Shaping a nanobody for a Sphingobium GIY-YIG nuclease

How do you hold on to a surface that is partly helix, partly strand and partly loose chain? That is the problem posed by this site on a GIY-YIG nuclease family protein from an unclassified Sphingobium. It mixes greasy side chains, charged groups and exposed backbone, and a nanobody has to accommodate them together. The structures and effects we discuss come from a predictive model, and real binding may differ.

Here is the target, possibly one domain of the full protein: MTDIPIAPDGEPVVYFIGWCGQDVKIGFTRHLAARLTELIKRTGCPQKLLASTPGSFASERSYHARFADDRKHGEWFNWSAGIEAEIARLNGEAAHG

And here is the starting nanobody: EVQLVESGGGLVQPGGSLRLSCTTSTSISDFFAIGWYRQAPGKQRELVASILGNGKAAYADSMKGRFTISRDNARNTVFLEMNNLTTEDTAVYYCNARSFEGPTTLRPYWGQGTQVTVSS

Backbone model:
């Protein structure tokens, strides 16, 4: 069992959050707990924190460029094997053991 | 506890086909995702294919067109059909399932692995 870390308020992270049809939002925040709560409220969906990692706006832009072919709209992406593999890597699962 | 049991591995010639099975002790729809990873000697474990809880499949680019993932919900079984195999497909193939306990707690499950060997 893995608790996906919610960084302390103010700490910059890039997050992967998804639910409903398995779309994934890749975003940046300094307020991860509040962002997850806001997304659940705004969408009415039980969003899951799929992964988070320390990062910056540059880190977020790098992910958006890397997964550009998976983009649905804005910061929302279609679920793909590439995104799934990165989520697993950030959680210490398959991509590097 | 959730258990995943793989079967269907073996020795096959290049160009050949195999079908892997992963049987779960619980309903497949209870998982956020279930699918297959593989690990070749001296390499890192890599995603091959997965099915999401809603039935949507995803494939690693190198497997696209050659591999097909499917499920039989009545039998709690996920299949990986592998066609046109090459020696580069030689690896241990692992079933992996992921579920959530609340919005931030991931629960991964791994099978024991099944060996696939592609050799002349």

Numbering runs sequentially along each chain, without an antibody scheme. At the start, the binder's CDR3 loop lies along the target's N-terminus and the strand from Lys48 to Leu50, while CDR2 and the framework meet the region from Trp79 to Glu84. Every edit is in the binder, and each step is compared with the working design, the best one so far.

We begin with F32T+S50Q. In CDR1, Phe32 rests against the target's Leu50 and Trp79, and in CDR2, Ser50 hydrogen bonds to the target's Glu84. Predicted binding is much weaker. The model cannot place this variant with confidence, so there are no new contacts to read. Losing an aromatic ring or crowding the serine's space could be responsible, but the pair does not tell us which.

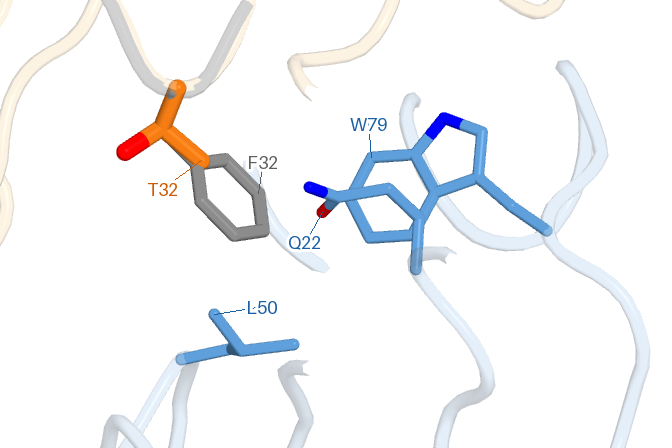
F32T, with the variant laid onto the earlier pose, showing the old side chain in gray, the new one in orange and the target's Gln22, Leu50 and Trp79 in blue. Each close-up shows one of several predicted models, with close polar atoms joined by dashes; only those that persist from model to model count as bonds in the text.

Now take T104R, in CDR3. Thr104 bonds backbone to backbone with the target's Ile4 and nestles against Ile6 and Leu49. Predicted affinity decreases. Arginine keeps the Ile4 bond and adds a hydrogen bond to that residue's backbone, but it leaves Leu49. The binder's Pro103 and Leu106 also lose their backbone bonds, which suggests that the long, charged side chain disturbs the lie of the loop.

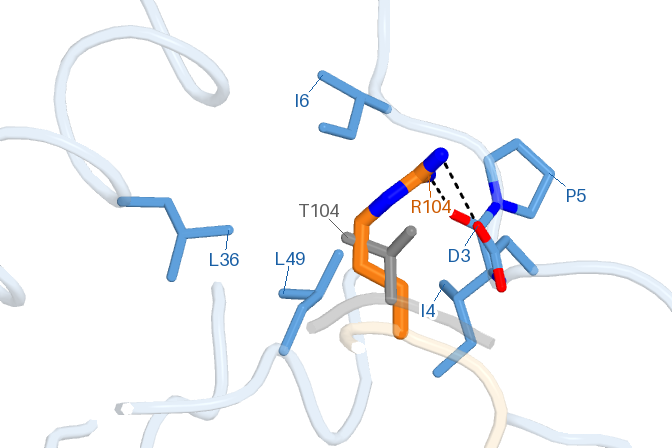
T104R among the target's Ile4, Ile6, Leu36 and Leu49.

Two residues along comes L106I. Leu106 pairs its backbone with the target's Thr2 and leans on Ile4. The variant is a better predicted binder and becomes the working design. Isoleucine keeps these interactions and also reaches the target's Leu50, although the binder's Phe32 lets go of that residue and Phe100 lets go of Leu49. Branching close to the backbone probably suits both the extended chain and the greasy space here.

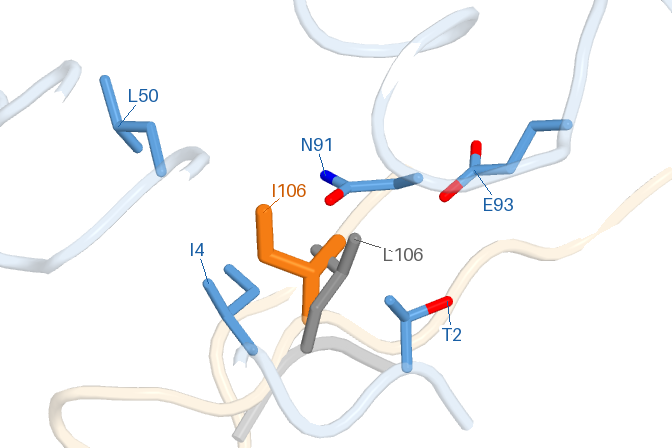
L106I with the target's Thr2, Ile4 and Leu50.

The next step is K56R+A57T, in CDR2, where neither Lys56 nor Ala57 has a lasting contact with the target. Predicted affinity increases, and both edits are carried forward. Arg56 now brushes the target's Gln22, Asn78 and Trp79, Thr57 still makes no steady contact, and the binder's Phe32 comes away from Trp79. The arginine's broad tip might help, or threonine might steady the loop. We cannot separate their contributions.

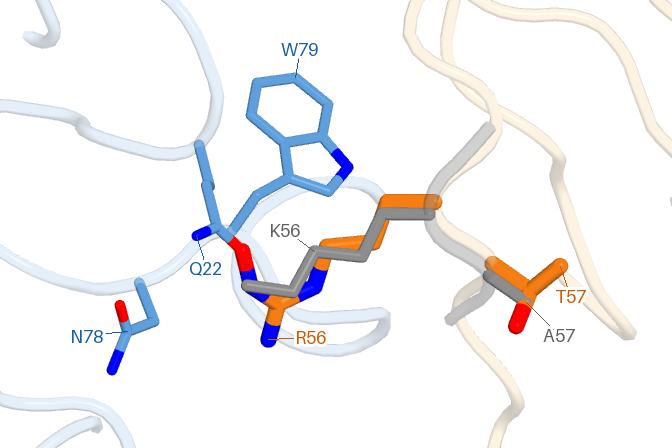
K56R+A57T near the target's Gln22, Asn78 and Trp79.

With T104I we return to the threonine that bonds to the target's Ile4 and sits against Ile6 and Leu49. This makes a far poorer predicted binder. Yet isoleucine keeps all those interactions, and the binder's Phe32 even regains Trp79, so the contacts do not explain the loss. Since arginine also fares worse, threonine's compact size or its hydroxyl may matter.

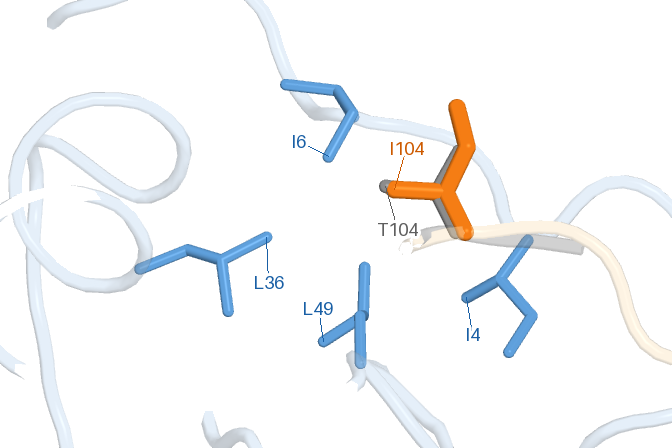
T104I beside the target's Ile4, Ile6, Leu36 and Leu49.

Consider R107M. Arg107, in CDR3, lies against the target's Met1. The edit is expected to hurt a great deal. Methionine still touches Met1, while elsewhere the binder's Leu47 loses the target's Ala85 and Phe32 picks up Trp79. Touching Met1 is apparently not enough, and arginine's charged tip may have a role that these contacts do not reveal.

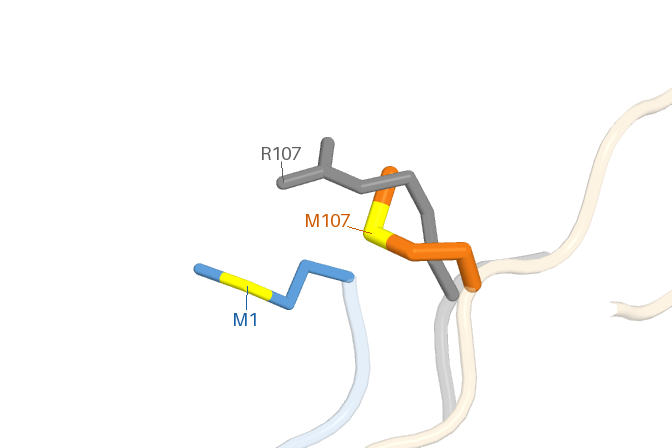
R107M next to the target's Met1.

In CDR1 we have A33V, at an alanine that only grazes the target's Glu84. Predicted binding is stronger, so valine joins the working design. It makes light contact with both Trp79 and Glu84, and the binder's Arg98 eases away from Glu84. A slightly larger nonpolar group may fill spare room, though such faint contacts make that a tentative explanation.

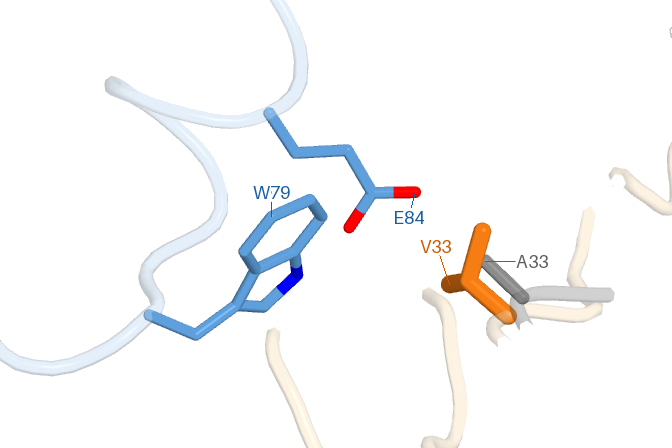
A33V facing the target's Trp79 and Glu84.

Back in CDR3, T105R replaces a threonine that touches the target's Met1 and hydrogen bonds to Asp3. Predicted affinity is essentially unchanged, and we keep threonine. Arginine stays against Met1 and forms a salt bridge with Asp3. That sounds attractive, but pairing charges costs them some hydration and restrains a flexible side chain, which may cancel the benefit.

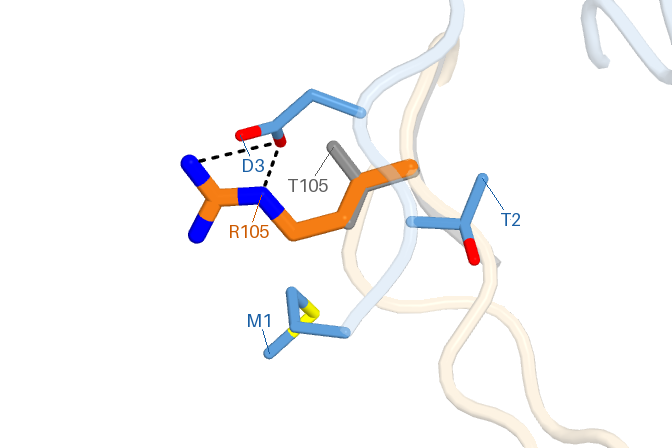
T105R alongside the target's Met1, Thr2 and Asp3.

R98F changes a CDR3 arginine that lies just within reach of the target's Glu84, Ala88 and Glu93. Predicted affinity decreases sharply. The new ring settles on Ala88 and Asn91, and the loop gains backbone bonds to Lys48 and Leu49. However, the binder's Ala58, Phe100 and Glu101 lose the target's Ser80, Leu50 and Met1, respectively. A positive charge between glutamates may be useful even without close contact, or the ring may displace its neighbours.

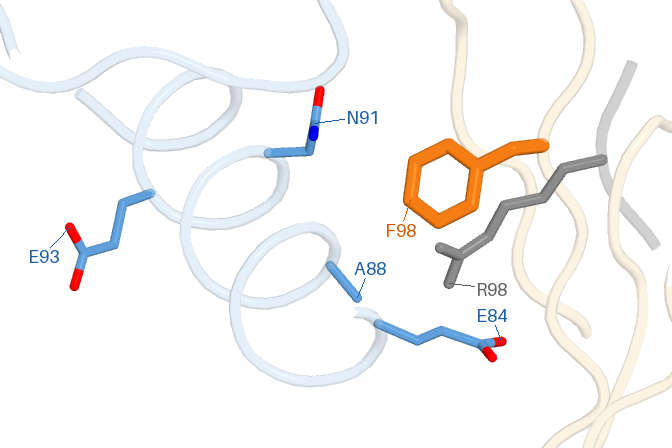
R98F with the target's Glu84, Ala88, Asn91 and Glu93.

Next is S50D+P103K. Ser50 supplies the hydrogen bond to the target's Glu84, and Pro103, in CDR3, makes a backbone bond with Leu49. Together the edits are expected to hurt badly. No reliable binding arrangement emerges. Aspartate would put a negative charge beside Glu84, a plausible source of repulsion, but the lysine could also contribute.

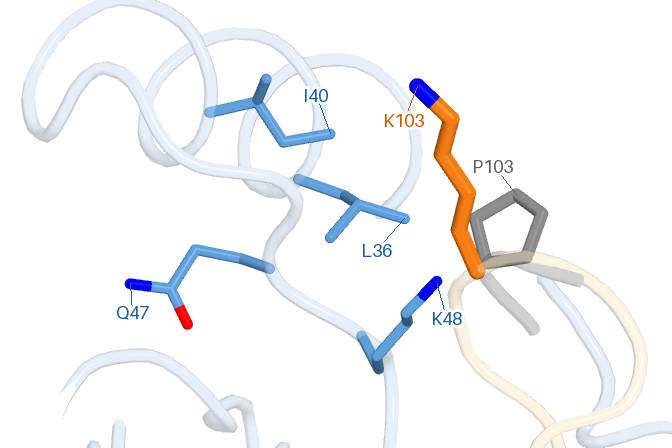
P103K, with the variant overlaid on the earlier pose, near the target's Leu36, Ile40, Gln47 and Lys48.

Toward the end of CDR3, P108N swaps out a proline that rests on the target's Glu93. Predicted binding stays about level, and proline remains. Asparagine keeps the contact and adds a hydrogen bond to Glu93, while the binder's Gln44 touches the target's His96. Perhaps these gains only offset the loss of proline's rigidity.

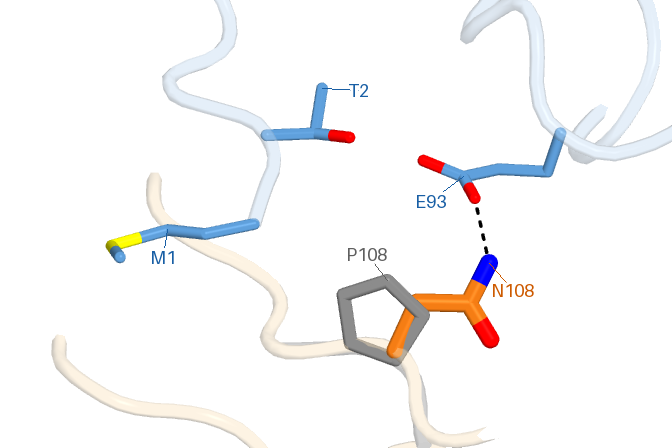
P108N with the target's Met1, Thr2 and Glu93.

R107G removes the side chain that lies against the target's Met1. The result is a much poorer predicted binder, for which the model finds no dependable placement. Glycine offers little packing surface and loosens the backbone. But methionine also does badly here, so the likelier lesson concerns something particular to arginine.

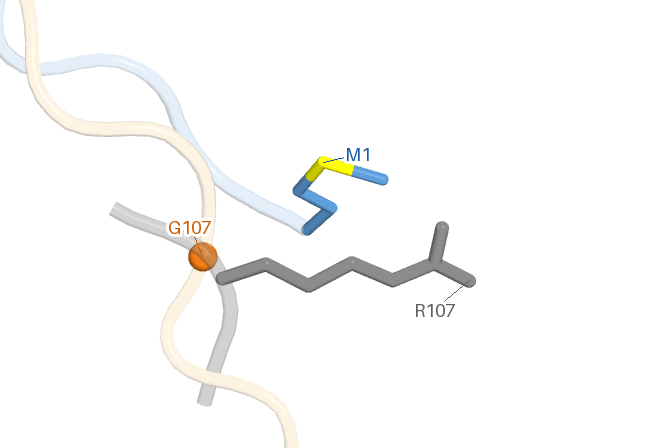
R107G beside the target's Met1.

Now look at P103V+T104I. Pro103 and Thr104 make backbone bonds to the target's Leu49 and Ile4, respectively, and the threonine also touches Ile6 and Leu49. Predicted binding is weaker. Those interactions survive, Val103 reaches the target's Leu36, and the binder's Gly102 gains a backbone bond to Lys48. The drop is smaller than with T104I alone, so valine may partly compensate for an unfavorable isoleucine.

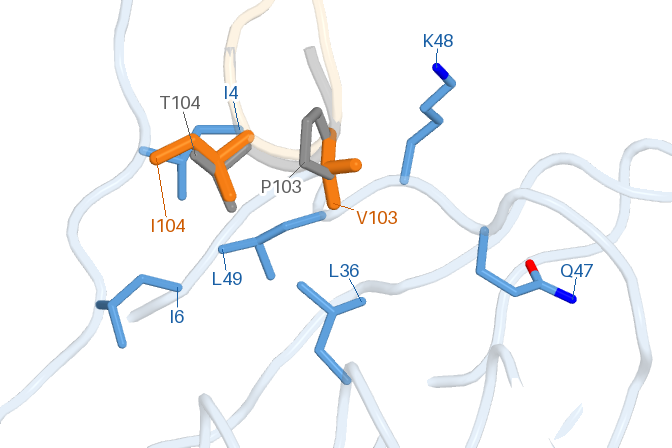
P103V+T104I among the target's Ile4, Ile6, Leu36, Lys48 and Leu49.

S50L changes the serine that hydrogen bonds to the target's Glu84, this time by itself. Predicted affinity decreases steeply. Leucine presses against Glu84 but cannot donate a side-chain hydrogen bond. The binder's Tyr37 bonds to Glu84 instead and Arg56 bonds to Asn78, while Leu47 and Pro108 lose the target's Ala85 and Glu93. A small, neutral donor seems to suit this spot, which also fits the paired edits containing glutamine and aspartate.

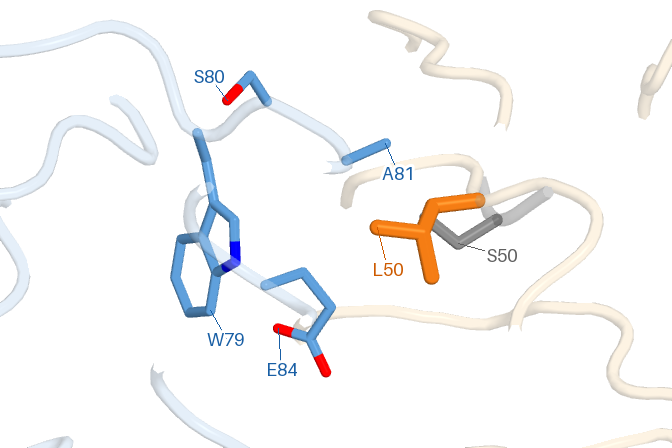
S50L against the target's Trp79, Ser80, Ala81 and Glu84.

Then comes P103L, at the proline whose backbone pairs with the target's Leu49. The variant is about as good a predicted binder as the working design, which stays as it is. Leucine preserves the bond and reaches the target's Ile40. The binder's Gly102 and Arg98 gain contact with Lys48 and Glu93, respectively, while Glu101 loses Met1. Because the bond belongs to the backbone, this position can probably accept different nonpolar side chains.

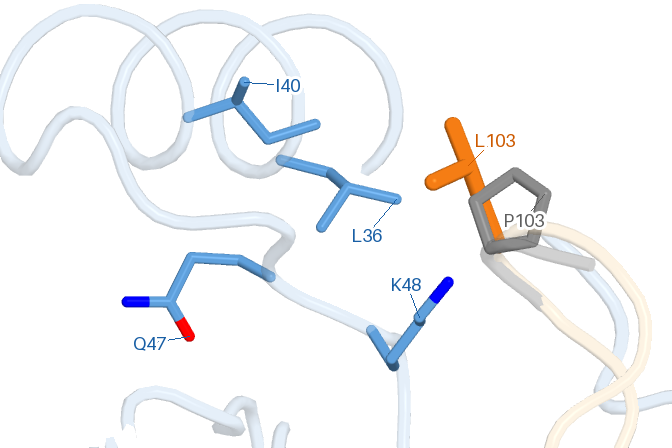
P103L near the target's Leu36, Ile40, Gln47 and Lys48.

E101P+R107S alters two CDR3 residues that both lie against the target's Met1. Here predicted binding is far weaker. Pro101 maintains its contact, but Ser107 hardly reaches Met1. Despite some new contacts elsewhere, the binder's Thr105 loses its bond to Asp3, and Ile106 slips off the target's Leu50. The result fits the other replacements of Arg107, although proline may share the blame.

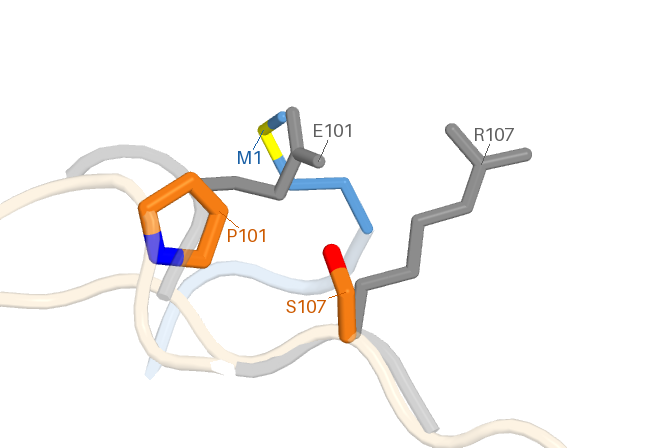
E101P+R107S around the target's Met1.

In N54D+F100L, the edits fall in different loops. Asn54, in CDR2, touches and hydrogen bonds to the target's Gln22, while Phe100, in CDR3, spans Trp19, Lys48 and Leu50. The combination is expected to hurt considerably. Asp54 only skims Gly21 and Gln22, and Leu100 retains just Lys48. Both the lost hydrogen bond and the reduced hydrophobic coverage are plausible causes, and neither is tested alone.

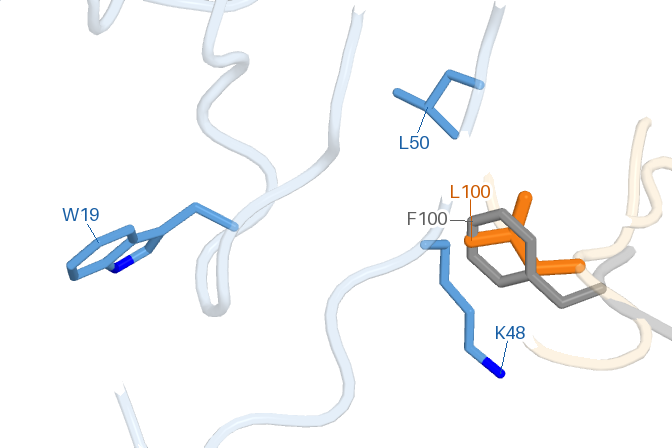
F100L with the target's Trp19, Lys48 and Leu50.

Take I106G, at the isoleucine that bonds to the backbone of the target's Thr2 and fits against Ile4 and Leu50. There is a large decrease in predicted affinity. The nanobody shifts, leaving glycine with only glancing contacts and no bond to Thr2. The binder's Thr104 loses its backbone bond to Ile4, and Phe100 leaves the target's Leu50. Read beside L106I, this suggests that a branched hydrophobic side chain holds the loop in register.

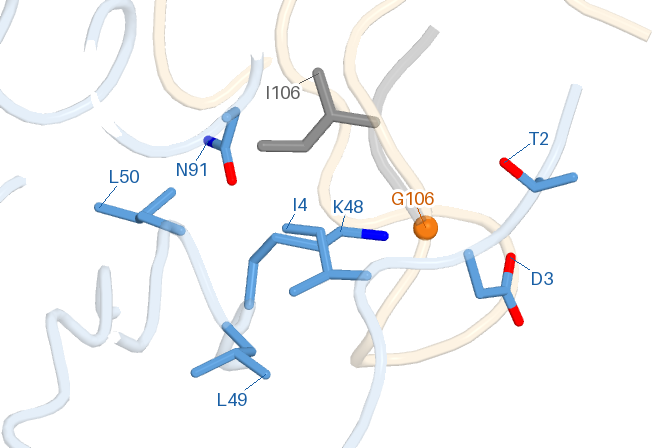
I106G amid the target's Thr2, Asp3, Ile4, Lys48, Leu49 and Leu50.

T105N revisits the threonine that touches the target's Met1 and hydrogen bonds to Asp3. Predicted binding hardly moves, so threonine stays. Asparagine keeps a bond to Asp3 and gives up Met1. Threonine, arginine and asparagine can all donate to a carboxylate, which may be why they perform alike.

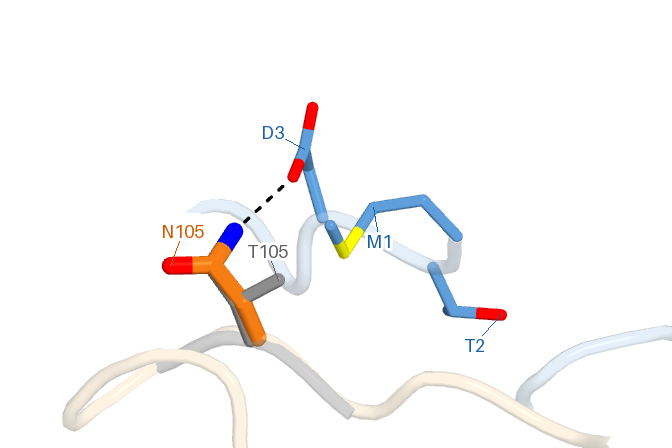
T105N beside the target's Met1, Thr2 and Asp3.

The best design therefore carries A33V+K56R+A57T+L106I. It is a far better predicted binder than the starting nanobody, and its interface is modelled with confidence.

Its sequence is: EVQLVESGGGLVQPGGSLRLSCTTSTSISDFFVIGWYRQAPGKQRELVASILGNGRTAYADSMKGRFTISRDNARNTVFLEMNNLTTEDTAVYYCNARSFEGPTTIRPYWGQGTQVTVSS

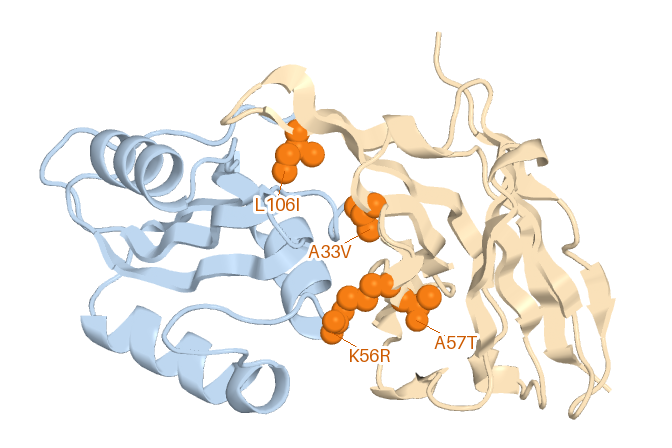
The whole final complex, with the target in pale blue, the binder in pale orange and the side chains that differ from the start as orange spheres.

So what does this target want? The predictions favor a CDR3 whose backbone, at binder positions 103, 104 and 106, pairs with the target's Leu49, Ile4 and Thr2. Along that loop they favor isoleucine at 106 against the target's Ile4 and Leu50, compact threonine at 104, and arginine at 98 and 107. The binder's Phe100 covers the target's Trp19, Lys48 and Leu50, and its Asn54 bonds to Gln22. Both look worth keeping, though they were only changed together.

On the helical side, the predictions favor a small, neutral hydrogen-bond donor at binder position 50 facing the target's Glu84, with valine nearby at 33 and the Arg56 and Thr57 pair in CDR2. There is some freedom at binder position 103 for proline or leucine, at 105 for a donor to the target's Asp3, and at 108 for proline or asparagine. The changes to avoid are added bulk at 50 or 104, glycine at 106, and loss of the arginine at 98 or 107. An extra contact is not enough by itself, since several variants gain one with no gain in predicted binding.